Shaping a nanobody against a bacterial nucleoside phosphorylase domain

A site built mostly from loops, with acidic, basic and greasy side chains close together, poses an awkward chemical problem. A binder has to cover nonpolar surface while compensating the polar groups it pulls away from water. Here that site belongs to a nucleoside phosphorylase domain-containing protein from a Gammaproteobacteria bacterium.

The target: MPQIRFVVALPSEAKPINHHFGLVRDNNALGFSLYRNRGMALVISGVGAERSGQATAWLRQQLPEPALWINAGIAGHAHLPVGQGLLASRITDKTSGRAWHTHLPAAPPCATGPLITCAEPETEYAESALYDMEAAGFFAAASAAAPVHRILCFKIVSDNPQSPVHGVNRELITRLMTAHLAVIERLAGSIGKPLPEAGA

The starting nanobody: EVQLVESGGGLVKPGGSLRLSCAASGFTFSSYIMAWFRQAPGKEREFVSAILRSGRTLYADSVKGRFTISRDNAKNSLYLQMNSLRAEDTAVYYCAASRGLIARFLVDYWGQGTLVTVSS

All structures and outcomes here are computed rather than measured, with each mutant judged by how its modelled complex fits together. Numbering runs sequentially along each chain and follows no antibody scheme.

At the start, the nanobody's CDR2 loop lies along the target from Ala119 to Glu124, while CDR3 reaches the target's His166 to Ile173 region. Each mutant is built on the template, meaning the best design so far.

1. Q: What do R56N and F105Q do? The binder's Arg56 forms a salt bridge with target Glu124, and its Phe105 rests against target Asn169, Arg170 and Ile173. A: The mutant ranks worse, so the starting design remains the template. No reliable pose emerges. Losing either the charge pair or the aromatic packing could be responsible.

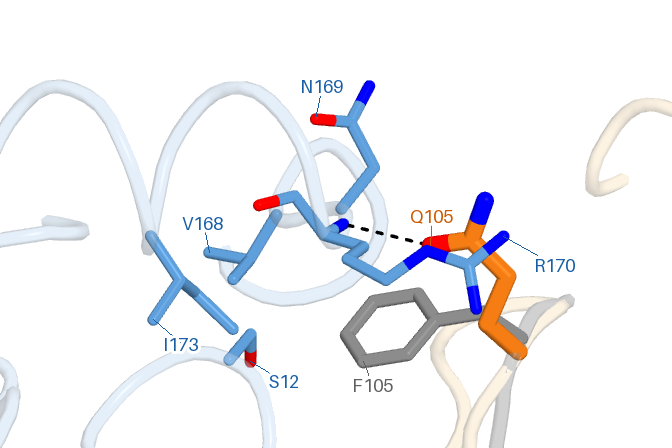
F105Q, with the old side chain in gray, the new one in orange and target residues, including Asn169, Arg170 and Ile173, in blue. Only one of the repeated predictions is pictured each time, with dashes for its possible hydrogen bonds; a bond that most other predictions lack is treated as absent in the text.

2. Q: How do R56K, Y59L, I102H and A103V fare together? In the binder, Arg56 pairs with target Glu124, Ile102 leans on target His166, and Tyr59 and Ala103 graze target His166 and Val168, respectively. A: They come out far behind in the prediction and are dropped. The model cannot place this mutant with confidence, so its contacts offer no explanation.

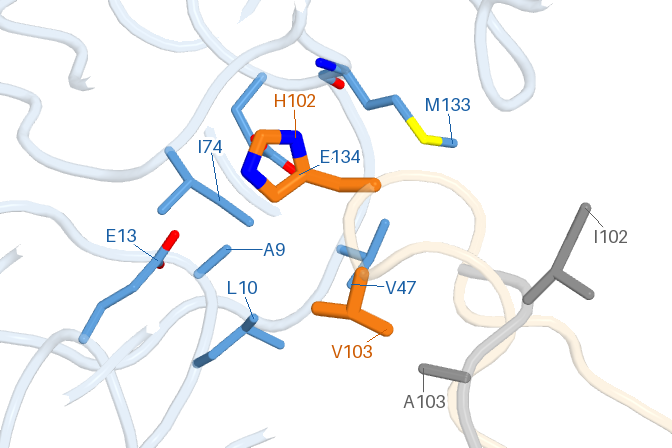
I102H and A103V overlaid on the template's pose, with target Leu10, Val47, Ile74 and Met133.

3. Q: What about R56K, R99Y, I102F and F105T? The binder's Arg99 has no steady partner, while its Arg56 meets target Glu124, its Ile102 target His166, and its Phe105 the target patch around Arg170. A: The modelled interface improves greatly, and all four mutations enter the template. Lys56 keeps the salt bridge, Tyr99 lies against target Val47 and Arg51, and Phe102 spans target Pro121, Val165 and His166. Thr105 packs against target Arg170 and hydrogen-bonds with it, using backbone groups on both sides. The binder's Leu106 also trades target Leu10 for Asn169 and Arg170. Broader aromatic packing and the new hydrogen bonds probably help, though no single mutation can take the credit.

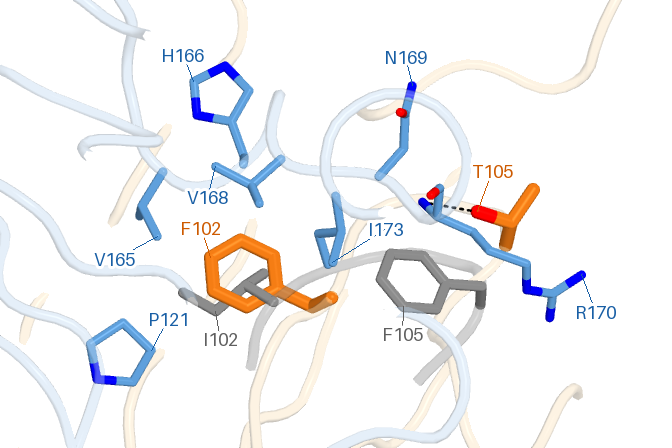
F105T and I102F beside target Pro121, Val165, His166 and Arg170.

4. Q: What happens with the reversions K56R, Y99R and F102I, plus A103S? The template's Lys56 pairs with target Glu124, its two rings cover the target's Val47 and Pro121 patches, and its Ala103 touches target Asn169. A: This mutant ranks far worse and is set aside. Arg56 keeps the salt bridge and adds a hydrogen bond to target Thr123, and Ser103 bonds to the backbone of target Val168. However, Ile102 reaches only target His166, and Arg99 sits close to target Arg51. Charge repulsion and lost packing plausibly outweigh the added bonds.

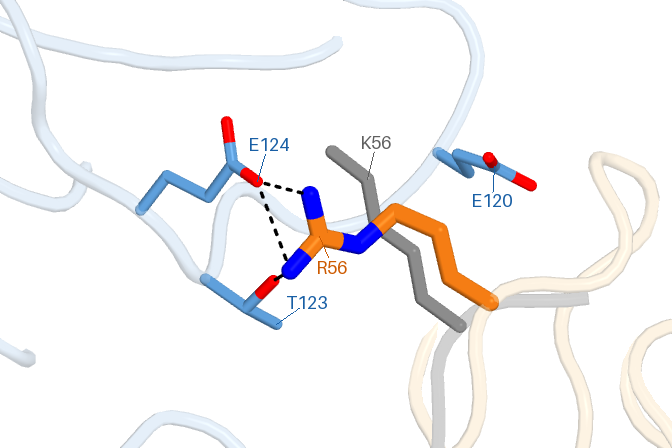
K56R with target Glu120, Thr123 and Glu124.

5. Q: Where do K56Y, G100I, T105Q and L106H lead? The binder's Lys56 bridges to target Glu124, its Gly100 brushes target Val47 and Pro121, and its Thr105 and Leu106 both hold target Arg170. A: The set is predicted to be severely damaging, and the template stays. There is no dependable pose to inspect, but tyrosine cannot supply the salt bridge, and isoleucine may crowd the space around the former glycine.

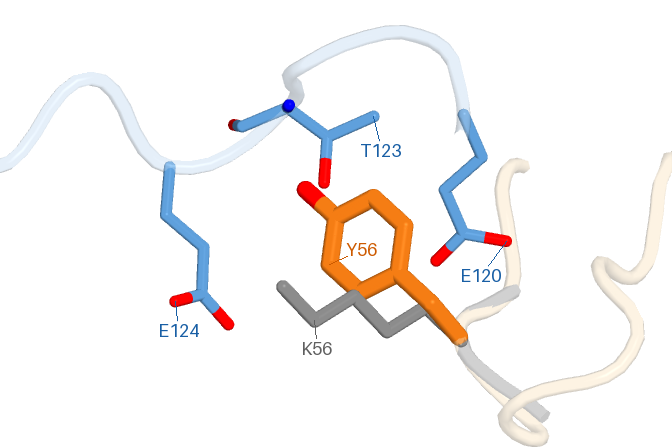
K56Y overlaid on the template's pose, near target Glu120, Thr123 and Glu124.

6. Q: What is the effect of R53N with A103S? The binder's Arg53 hydrogen-bonds to the backbone of target Ala119 and, through its own backbone, to target Glu120. Its Ala103 sits against target Asn169. A: The pair comes out behind and is not kept. Asn53 retains the bond to Glu120 but loses the one to Ala119, perhaps because it is too short. Ser103 still touches Asn169 and bonds to the backbone of target Val168, which may not repay the cost of taking a hydroxyl out of water.

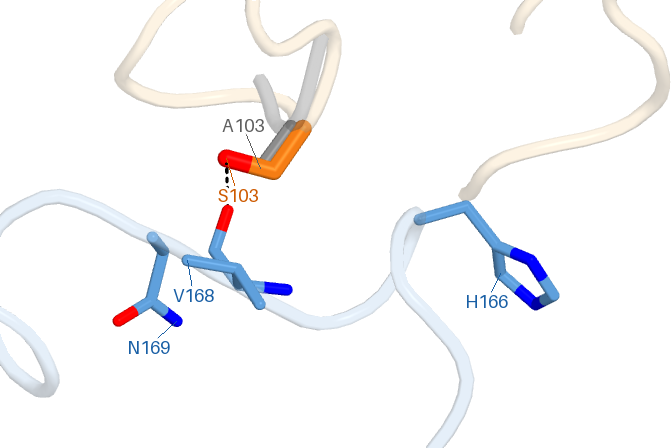
A103S next to target His166, Val168 and Asn169.

7. Q: How does the template respond to F102I and L106A? Its Phe102 covers target Pro121, Val165 and His166, and its Leu106 lies on target Asn169 and Arg170. A: The modelled interface deteriorates sharply, so neither mutation is retained. The pose is uncertain. Both changes shrink nonpolar side chains, which probably leaves CDR3 with less surface to press against the target.

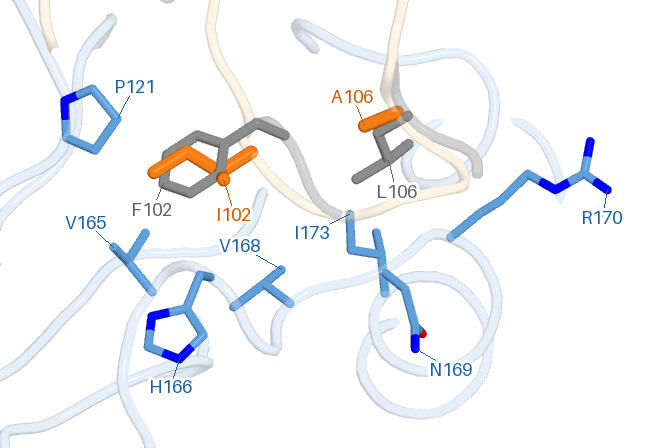
F102I and L106A among target Pro121, His166, Asn169 and Arg170.

8. Q: What follows from L101G and V107I? The binder's Leu101 only skims target Leu10, Ile74, Val165, Val168 and Ile173, and its Val107 makes no lasting target contact. A: The mutant falls far behind the template, without a trustworthy pose. Such light contacts do not explain so large a loss. One possibility is that these residues help CDR3 hold its shape.

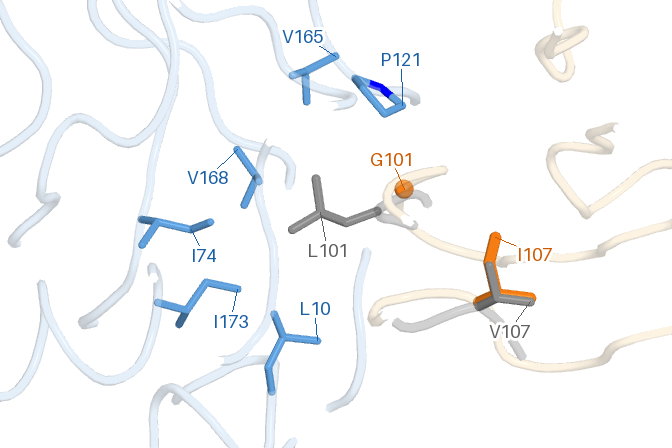
L101G and V107I, with target Leu10, Ile74, Val165 and Val168.

9. Q: How do S54H and G100I compare with the template? The binder's Ser54 hydrogen-bonds to target Glu120 through both side chain and backbone, while its Gly100 lightly touches target Val47 and Pro121. A: They rank far worse and are discarded. No clear binding pose is found. Histidine may not reproduce serine's compact grip on the carboxylate, and isoleucine may again be too bulky, although G100I is never tested alone.

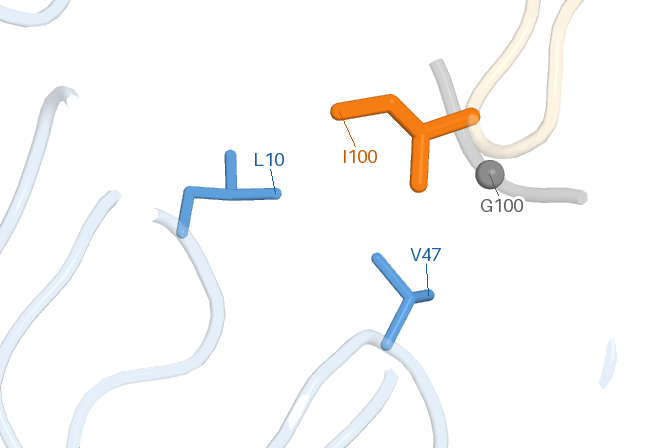
G100I near target Leu10 and Val47.

10. Q: What comes of T105I and L106V? The binder's Thr105 hydrogen-bonds with target Arg170, and its Leu106 rests on target Asn169 and Arg170. A: The prediction puts this mutant far behind, leaving the template unchanged. Its placement is unreliable, but the chemistry suggests a reason: isoleucine has threonine's branching without its hydroxyl, and valine has less reach than leucine.

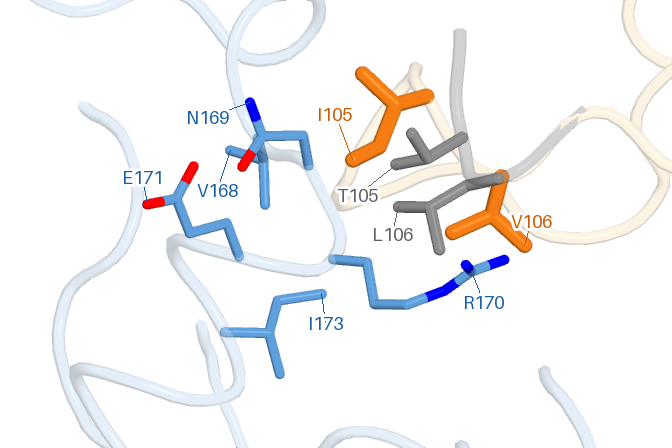
T105I and L106V overlaid on the template's pose, beside target Asn169, Arg170 and Ile173.

11. Q: What if R53T, L101P, A103T and L106N are combined? The binder's Arg53 bonds to target Ala119 and Glu120, its Leu101 skims nonpolar target residues such as Val168, and its Ala103 and Leu106 meet target Asn169. A: The combination is predicted to be highly damaging and goes no further. With no credible pose, the cause stays open. Proline could distort CDR3, and asparagine puts a polar group where leucine packed.

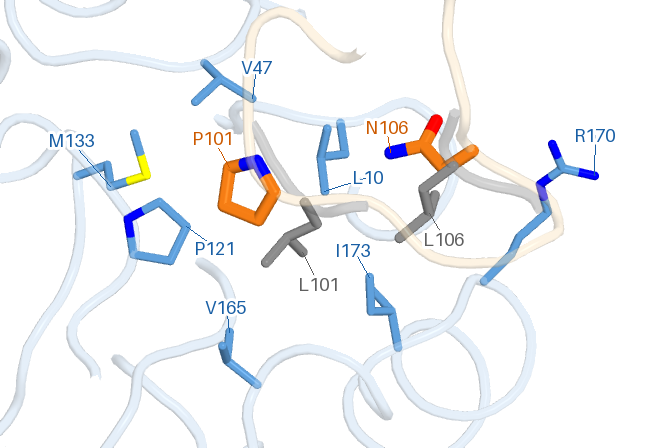
L101P and L106N overlaid on the template's pose, with target Leu10, Pro121, Val165 and Arg170.

12. Q: What do Y99Q and F102L change? The binder's Tyr99 contacts target Val47 and Arg51, and its Phe102 contacts target Pro121, Val165 and His166. A: The modelled interface deteriorates greatly, and the template keeps its rings. Gln99 hydrogen-bonds to Arg51 but gives up the packing, and Leu102 reaches only His166. The binder's Leu106 also slips off target Asn169 and Arg170. Broad, flat side chains seem to cover this surface better than these smaller replacements.

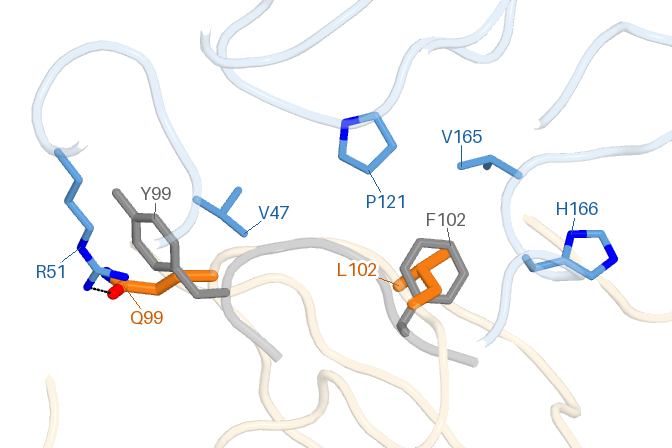
Y99Q and F102L facing target Val47, Arg51, Pro121 and His166.

13. Q: How does I33F with F102H turn out? The binder's Ile33, in CDR1, touches target Pro121, which its Phe102 also covers along with target Val165 and His166. A: It ranks far below the template, and the model settles on no convincing pose. A larger residue 33 may crowd Pro121, or histidine, though aromatic, may be too polar for this patch.

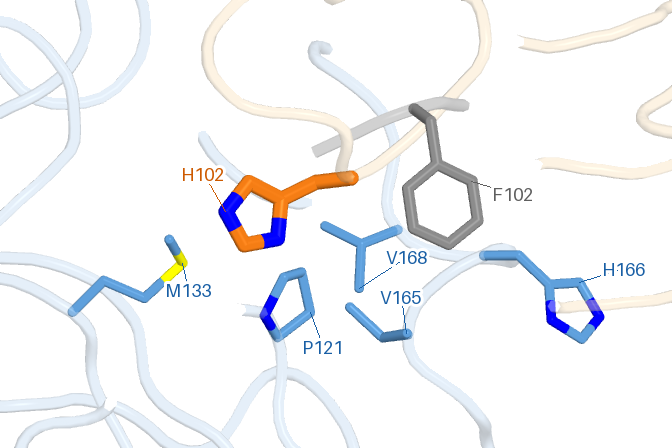
F102H with target Pro121, Val165 and His166.

14. Q: What results from K56R, Y99R, F102L and T105E? The template's Lys56 pairs with target Glu124, its rings cover the target's Val47 and Pro121 patches, and its Thr105 bonds with target Arg170. A: This mutant comes out far behind and is dropped. Arg56 again adds a bond to target Thr123, but Arg99 presses against the like-charged target Arg51, and Leu102 touches only target His166. Glu105 still bonds to Arg170's backbone, though its own backbone bond is gone. The binder's Leu101 gains target Leu10 and Val47, while its Leu106 leaves Asn169 and Arg170 for Leu10. Repulsion and a differently seated CDR3 are likely contributors.

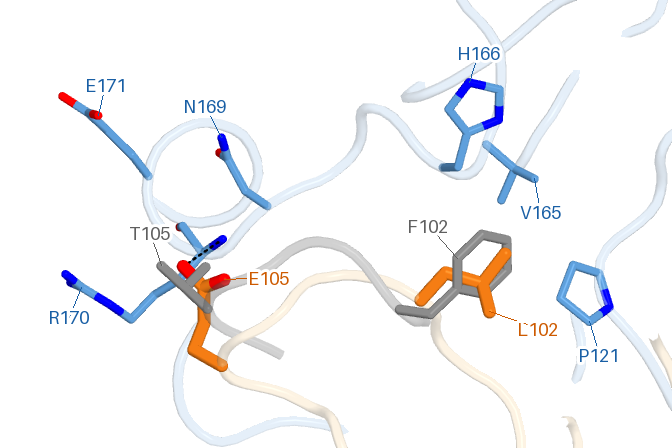
T105E and F102L alongside target Pro121, His166, Arg170 and Glu171.

15. Q: How do A103G and R104D fare? The binder's Ala103 touches target Asn169, while its Arg104 has no steady target partner. A: The pair is predicted to be advantageous, and both mutations join the template. Gly103 makes a backbone-to-backbone hydrogen bond with target Val168. The binder's Leu101 now packs against target Pro121, and its Leu106 adds target Val168 and Ile173. Removing the methyl group may let the loop settle closer. Asp104 makes no steady contact either, but its charge could contribute indirectly.

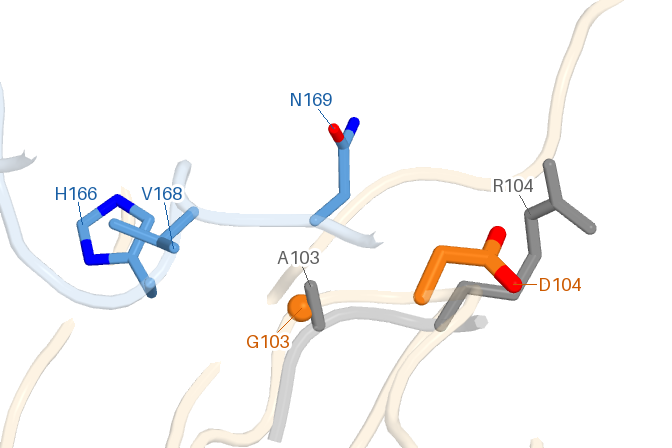
A103G and R104D near target His166, Val168 and Asn169.

The best design overall is mutant 15, which carries R56K, R99Y, I102F, A103G, R104D and F105T. It ranks far better than the start, and its interface is predicted with confidence.

Its sequence: EVQLVESGGGLVKPGGSLRLSCAASGFTFSSYIMAWFRQAPGKEREFVSAILRSGKTLYADSVKGRFTISRDNAKNSLYLQMNSLRAEDTAVYYCAASYGLFGDTLVDYWGQGTLVTVSS

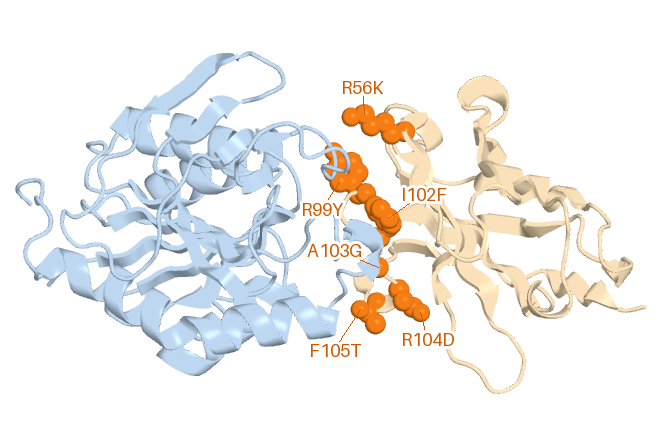
The whole final complex, with the target in pale blue, the binder in pale orange and side chains that differ from the start as orange spheres.

What does this target want from a binder? Because the mutations always come in groups, the preferences at single positions are inferences. In CDR2, the predictions favor polar partners: Arg53 for the backbone of target Ala119, Ser54 for target Glu120, and a positive residue 56 for target Glu124, even though Lys56 ends up near target Lys94. Around them, the binder's Ile33, Phe47, Leu52 and Leu58 provide nonpolar packing.

In CDR3, the predictions favor tyrosine at 99 against target Val47 and Arg51, and phenylalanine at 102 across target Pro121, Val165 and His166. Glycine at 103 and threonine at 105 suit the target's backbone at Val168 and Arg170, with leucines at 101 and 106 filling in nearby. The same predictions argue against arginine at 99, smaller or more polar residues at 102, bulk at 100 or 103, and shortening either leucine. An added hydrogen bond is no guarantee of a better modelled interface, especially when packing is lost in the same mutant.